# Substitutions in a minibinder against the nitrite reductase (NADH) small subunit of Actinomycetes

Target sequence: MTVIDSRPVASHSTDRWVPAARLDFLVPGRGAAVLLPNGRQVAVFRLSDDSVYAVDNIDPFGCAAVMSRGLVGDRAGEPTVASPLLKQVFSLVDGRCLDEPTVILDTYEVRVRDGLIAVADRPRTSGTEYSTP

Starting binder: GGSYTGVYAGKDAKGDLRVAYELASDKYDDEYEKKIDKLFDDAIKDALKIAEKNDLKIISFKRANIDKELFEELKKKNPKYEPRAFIPFRFRKR

The predicted pose of the binder on its target:
């Protein structure tokens, strides 16, 4: 039953969860690309502590779908991924580019249930086109 | 608590102006949550001024921050982890 009870606030109830991969298919410290039904391509990473993060697979600087091949790292306890082509480092947590703060890589909610990774079908924060009068 | 705001500006490879607004704090508390809301409101107002003064339009912006649940997981792994929020805007000539 798909009843919407919290009408004015779309908290967590409207996201679709897309099955992406089994956790044990990912090598810790490695990523995989997942194609969502809406055409978005998401890079999913498993860290050494089995936490899972998901970001846009498109490198915003090179406009190429390469982030799943990025180098996972850490800065002061914050997990990161570096683009394999352009060296820019992004937080896996909030998507900010550490070397260019005006650039954000979209992030996606991820959950793991019974060893299955699922990804939300929309980013945590969608880009919004905003026009001035 | 101890917090600060920052503003960053630059041009991307297409020549579009980008401006990002940052809030950083040493704590994730009710005061921080209020400051995120204020940052967003102030950033929008400032970005609109920039657009008007320079004959630009805002073509996109995003909020990049984490919820408290994720922050607390990260803090357990790194007691020195500090929460932050970013709001980047992208501008283009009219």
């Amino acid at each position: 039953m798909t009843v919407i009870d919290s009408r004015p606030v779309a908290s967590h109830s409207t996201d679709r969860w897309v099955p992406a991969a089994r956790l044990d298919f990912l090598v810790p410290g490695r990523g995989a690309a997942v194609l969502l039904p809406n055409g978005r391509q998401v890079a999913v990473f498993r860290l050494s502590d089995d936490s899972v993060y998901a970001v846009d697979n498109i490198d915003p600087f090179g406009c190429a779908a390469v982030m799943s091949r990025g180098l996972v790292g850490d800065r002061a306890g914050e997990p990161t991924v570096a683009s394999p082509l352009l060296k820019q480092v992004f937080s896996l947590v909030d998507g900010r580019c550490l070397d260019e703060p005006t650039v954000i890589l979209d992030t996606y909610e991820v959950r793991v249930r019974d060893g299955l990774i699922a990804v939300a079908d929309r980013p945590r924060t969608s880009g919004t086109e905003y026009s001035t009068p | 608590g101890g917090s600060y705001t920052g503003v960053y500006a630059g041009k991307d490879a297409k020549g579009d102006l980008r401006v990002a607004y940052e809030l950083a704090s040493d704590k994730y508390d009710d005061e921080y949550e209020k400051k995120i809301d204020k940052l967003f409101d102030d950033a929008i107002k400032d970005a609109l001024k920039i657009a008007e003064k320079n004959d630009l339009k805002i073509i996109s912006f995003k909020r990049a921050n984490i919820d408290k649940e994720l922050f607390e997981e990260l803090k357990k792994k790194n007691p020195k982890y500090e929460p932050r929020a970013f709001i980047p805007f992208r501008f283009r000539k009219r």

All structures and effects described here come from comparing computed models, and none is measured.

## Mutant 1

Q: The starting binder has no reliable pose, so its contacts are unknown. What does F61L+L74Y, in its strand 3 and helix 2, do?

A: The mutant is predicted to bind worse and is dropped. Its placement is also uncertain, so contacts offer no explanation.

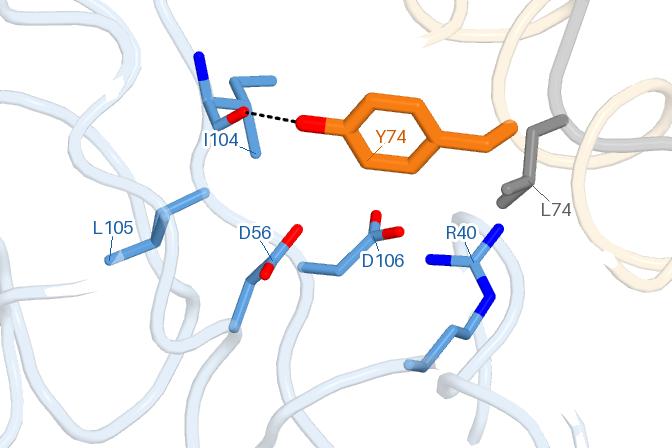
L74Y near target Arg40, Asp56 and Ile104, with the old binder laid onto the new pose (old side chain gray, new orange, target blue). Only one of the repeated predictions is pictured each time, with dashes for its possible hydrogen bonds; some don't hold up in repeat predictions, and the text doesn't count them.

## Mutant 2

Q: Binder Lys77 in helix 2 and the adjacent loop residue Asn78 have no established partners. How does K77Y+N78Y fare?

A: The modelled interaction gets weaker, and the starting design stays. No dependable pose emerges to show why.

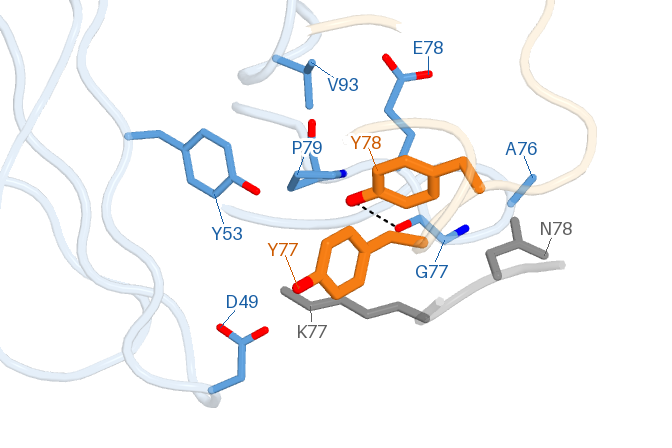
K77Y+N78Y with target Asp49, Ala76, Gly77 and Glu78.

## Mutant 3

Q: Binder Arg63 in strand 3 and loop residue Asn65 also lack known contacts. What follows from R63W+N65R?

A: Predicted binding improves, making this the best design so far. Trp63 grazes target Thr125, Ser126 and Gly127, while Arg65 lies lightly against target Asp94. The binder now has a defined position, though these faint contacts credit neither substitution.

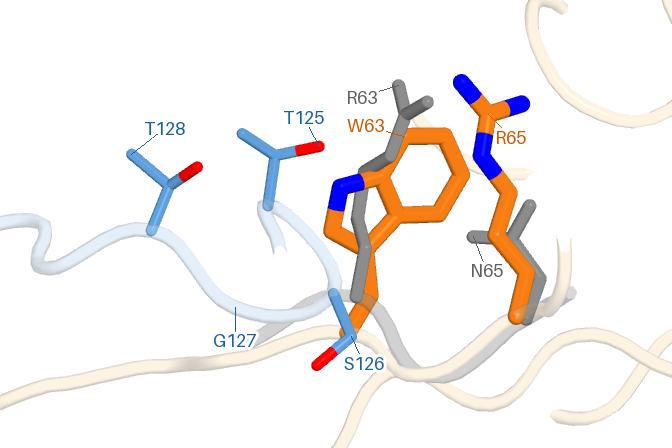
R63W+N65R with target Thr125 through Thr128.

## Mutant 4

Q: In binder strand 3, Lys62 forms a salt bridge with target Asp106, and Ala64 rests on target Ile104. What does K62E+A64P do?

A: The modelled interaction gets far weaker, and the mutant is discarded. No reliable pose remains. Glutamate would repel target Asp106, and proline could distort the strand, so either may be responsible.

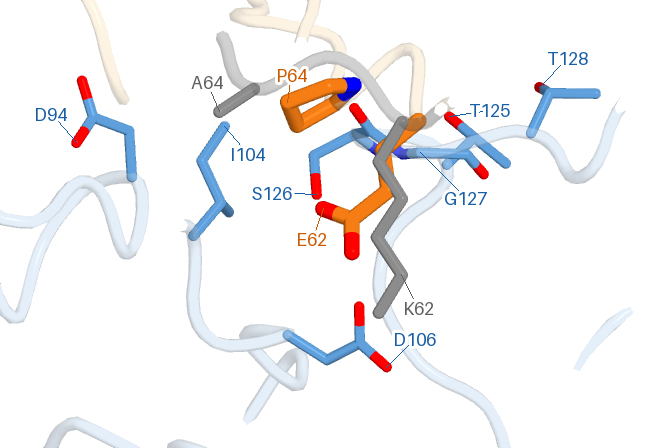
K62E+A64P laid onto the earlier pose, with target Asp94, Ile104 and Asp106.

## Mutant 5

Q: Binder Leu70 in helix 2 skims target Val93 and Arg124, while loop residue Glu82 has no steady partner. In strand 4, Phe86 lies against target Arg96 and Pro101, and Pro88 against target Thr102 and Ile104. What about L70E+E82K+F86L+P88A?

A: This mutant is predicted to bind far better and becomes the best design so far. Glu70 forms a salt bridge with target Arg124, Leu86 keeps the Pro101 contact, Ala88 keeps proline's partners, and Lys82 stays free. The new charge pair and a more regular strand without proline may outweigh contacts lost by binder Arg18 and Asn78, but no substitution is tested alone.

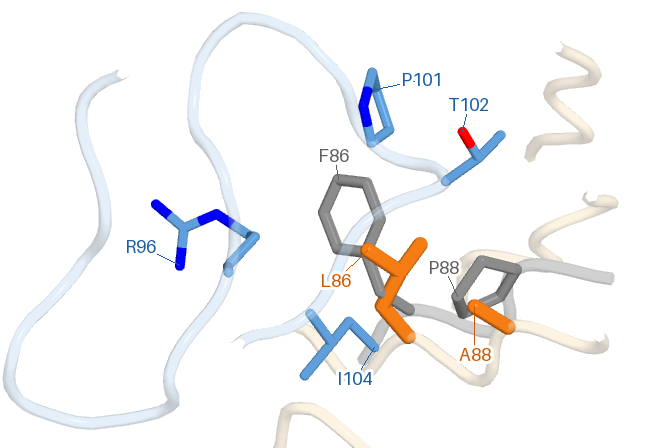
F86L+P88A with target Arg96, Pro101, Thr102 and Ile104.

## Mutant 6

Q: Binder Ser3 in strand 1 has no steady target contact, and Trp63 only brushes target Asp94, Ile104 and Thr125. What happens with S3L+W63R?

A: The modelled interaction gets stronger, and both substitutions carry forward. The restored Arg63 pairs backbone to backbone with target Thr125 and hydrogen-bonds to the Ser126 backbone, while binder Phe61 gains contact with target Thr128. Since Leu3 stays off the target, arginine is the likelier cause, perhaps letting strand 3 settle against this loop in the altered binder.

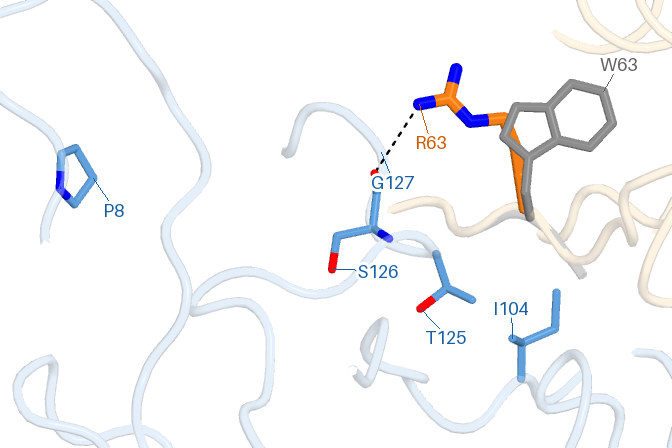
W63R with target Ile104, Thr125, Ser126 and Gly127.

## Mutant 7

Q: Binder loop residues Gly2 and Ala13 make no lasting contact with the target. Does G2S+A13S matter?

A: Predicted binding is about the same, so the best design so far stays. Neither serine engages the target, which probably explains this, although binder Arg18 loses contact with target Val103.

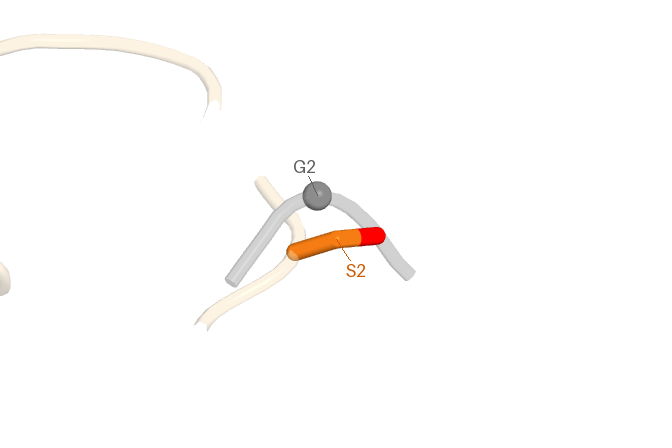
G2S, with no target residue close enough to draw.

## Mutant 8

Q: Ile44 and Leu48, in binder helix 1, have no steady target partners. What is the effect of I44F+L48K?

A: The modelled interaction is essentially unchanged, and the pair is not kept. Neither the ring nor the new charge finds a partner, suggesting that these positions contribute little to the interface.

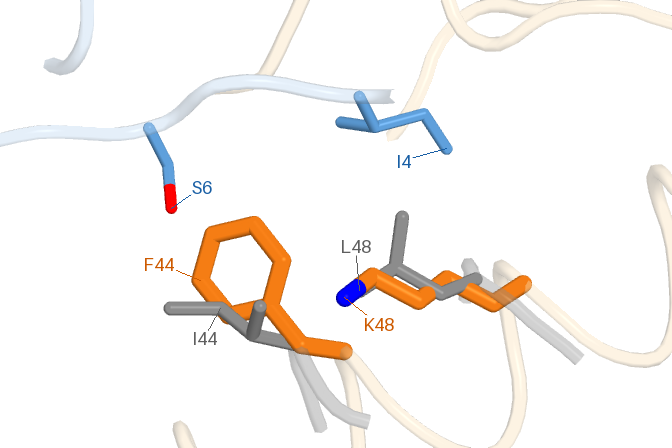
I44F+L48K with target Ile4 and Ser6.

## Mutant 9

Q: Binder Arg63 hydrogen-bonds to target Thr125 and Ser126, and Ala88 sits on target Thr102 and Ile104. How does R63H+A88L compare?

A: It is predicted to bind far worse and is set aside. His63 loses those hydrogen bonds, while Leu88 keeps alanine's partners. The pose shifts, and binder Ile66 and Glu70 leave target Asp94 and Val93. Histidine's shorter reach or leucine's bulk may be the cause, and new salt bridges from binder Arg84 do not compensate.

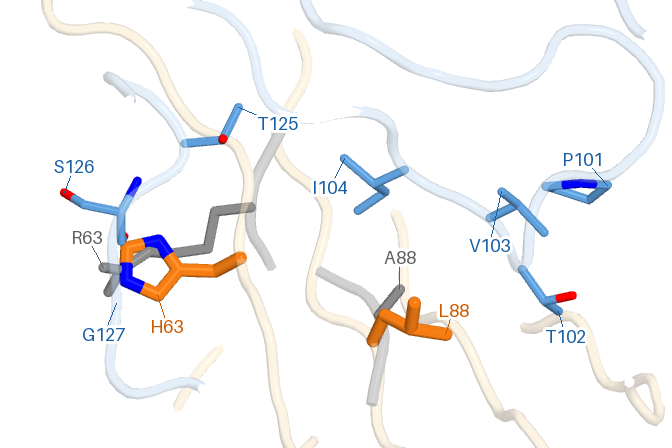
R63H+A88L with target Thr102, Ile104, Thr125 and Ser126.

## Mutant 10

Q: Binder Lys62 touches target Ile104 and Asp106, hydrogen-bonding to the former's backbone and forming a salt bridge with the latter. Arg84, in strand 4, rests against target Arg96 despite their like charges. What does K62R+R84Y bring?

A: Predicted binding becomes far weaker, so neither is adopted. Arg62 keeps the salt bridge but loses the hydrogen bond, and Tyr84 still touches target Arg96. Binder Ile66, Glu70 and Lys77 also lose packing. Lysine's compact tip may fit better than arginine's broad one, although tyrosine could share the blame.

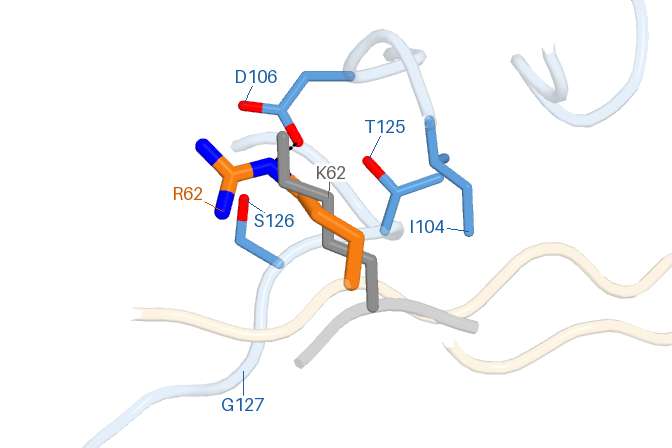
K62R with target Ile104 and Asp106.

## Mutant 11

Q: In binder strand 4, Leu86 covers target Pro101 and Ile104, and Ala88 meets target Thr102 and Ile104. What results from L86V+A88V?

A: The modelled interaction gets weaker, and the best design so far stands. Val88 keeps the same partners, but Val86 trades its own for target Arg96. Binder Arg18 gains hydrogen bonds to target Thr102 and leaves Val103. Valine may be too short at 86 to cover the hydrophobic patch.

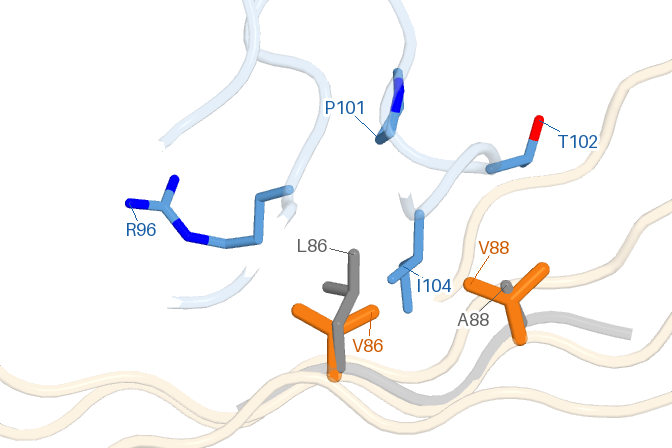
L86V+A88V with target Arg96, Pro101, Thr102 and Ile104.

## Mutant 12

Q: Binder Arg18, in strand 2, lies along target Thr102 and Val103, while Leu86 touches target Pro101 and Ile104. How does R18L+L86K perform?

A: The mutant is predicted to bind far worse and is rejected. Its pose is too uncertain to assign contacts. Lys86 would put a charge on a hydrophobic patch near target Arg96, a plausible penalty, but losing Arg18 may also matter.

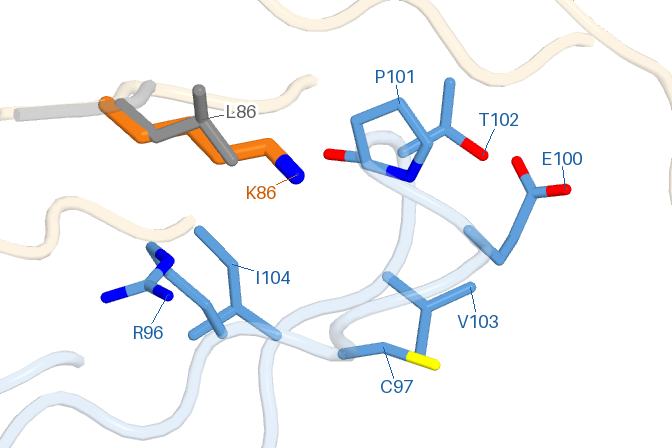
L86K laid onto the earlier pose, with target Arg96, Pro101 and Ile104.

## Mutant 13

Q: Binder Phe61 pairs its backbone with target Gly127 and packs against Gly127, Thr128 and Tyr130. Ala64 touches target Asp94 and Ile104. What does F61Y+A64R change?

A: The modelled interaction gets much weaker, and the mutant is dropped. The pose moves, leaving Tyr61 with only target Tyr130 and Arg64 with only Asp94. Binder Arg63 loses its backbone pairing too. A long arginine or an added hydroxyl may pry strand 3 out of place.

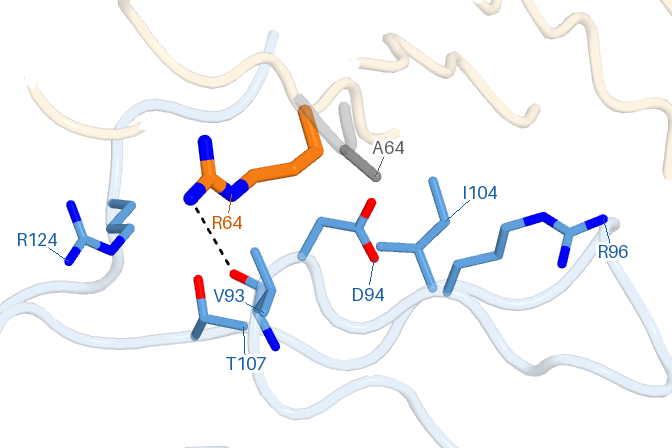
A64R with target Val93, Asp94, Arg96 and Ile104.

## Mutant 14

Q: Binder Ala20, in strand 2, touches target Thr102. In strand 3, Phe61 and Arg63 hold the target's Thr125 to Tyr130 stretch, and Ala64 meets target Asp94 and Ile104. What about A20S+F61I+R63E+A64S?

A: Binding is predicted to be far worse, and nothing carries forward. Ser20 and Ser64 gain hydrogen bonds to the backbones of target Pro101 and Asp94, respectively. However, Ile61 retains only target Tyr130, and Glu63 merely grazes Thr125 and Ser126. The lost backbone pairing probably outweighs the gains.

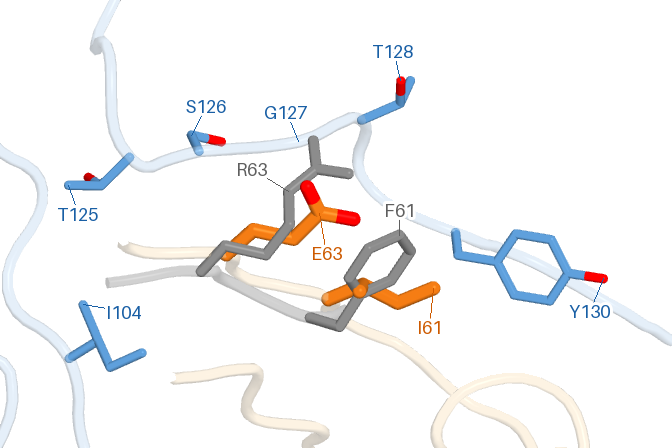
F61I+R63E with target Thr125 through Thr128 and Tyr130.

## Mutant 15

Q: Binder Arg18 contacts target Thr102 and Val103, while loop residue Arg65 only brushes target Asp94. What is the effect of R18L+R65W?

A: The modelled interaction gets weaker, so the pair is not kept. Leu18 holds only target Thr102, while Trp65 gains packing on target Ala10 and a backbone hydrogen bond to Arg124. Binder Ile66, Glu70 and Leu74 lose contacts as others form, so rearrangement around helix 2 may be the cost. Leu18 retains a pose here, pointing toward Lys86 as the larger problem in mutant 12.

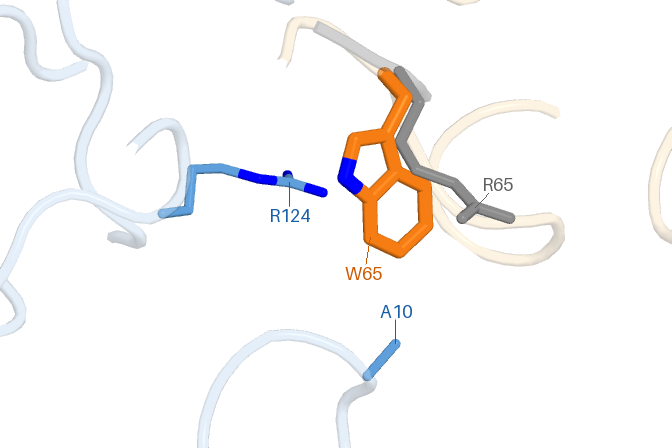
R65W with target Ala10 and Arg124.

## Mutant 16

Q: Binder Tyr8 in strand 1 touches target Pro101, and Ala20 touches target Thr102. In strand 3, Ile58 meets target Tyr130, and Arg63 bonds to target Thr125 and Ser126. How does Y8A+A20I+I58E+R63Q fare?

A: It is predicted to bind far worse and is discarded. No trustworthy pose survives. Removing a ring, enlarging alanine, charging a hydrophobic contact and shortening arginine could each contribute.

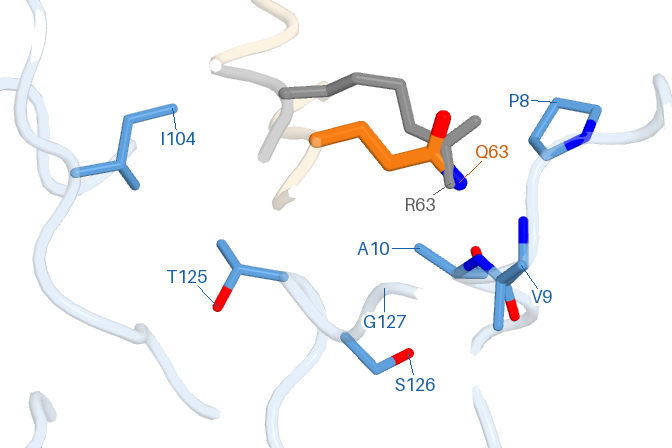
R63Q with target Ile104, Thr125, Ser126 and Gly127.

## What this target wants

The best design overall is mutant 6, carrying S3L+N65R+L70E+E82K+F86L+P88A. It has a confidently modelled interface and is predicted to bind far better than the start.

Final binder: GGLYTGVYAGKDAKGDLRVAYELASDKYDDEYEKKIDKLFDDAIKDALKIAEKNDLKIISFKRARIDKEEFEELKKKNPKYKPRALIAFRFRKR

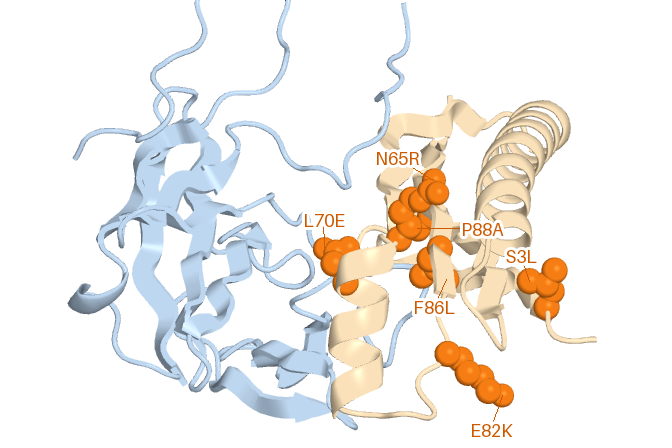
The final complex, with the target pale blue, the binder pale orange and side chains that differ from the start as orange spheres.

The predictions favor a binder whose strand 3 pairs with the target backbone at Thr125 and Gly127. That strand does best with phenylalanine at 61 against target Thr128 and Tyr130, lysine at 62 beside target Asp106, arginine at 63 reaching target Ser126, and a small alanine at 64 on target Ile104.

Binder Leu86 and Ala88 provide modestly sized hydrophobic cover for target Pro101, Thr102 and Ile104, supported by binder Tyr8, Arg18 and Ala20. In helix 2, binder Glu70 and Lys77 supply opposite charges for target Arg124 and Asp49.

The models argue against a negative charge at binder positions 62 or 63, proline or bulk at 64, lysine or a shorter side chain at 86, and a larger one at 88. Because substitutions always come in groups, each preference remains an inference. New contacts elsewhere do not appear to make up for loosening strand 3.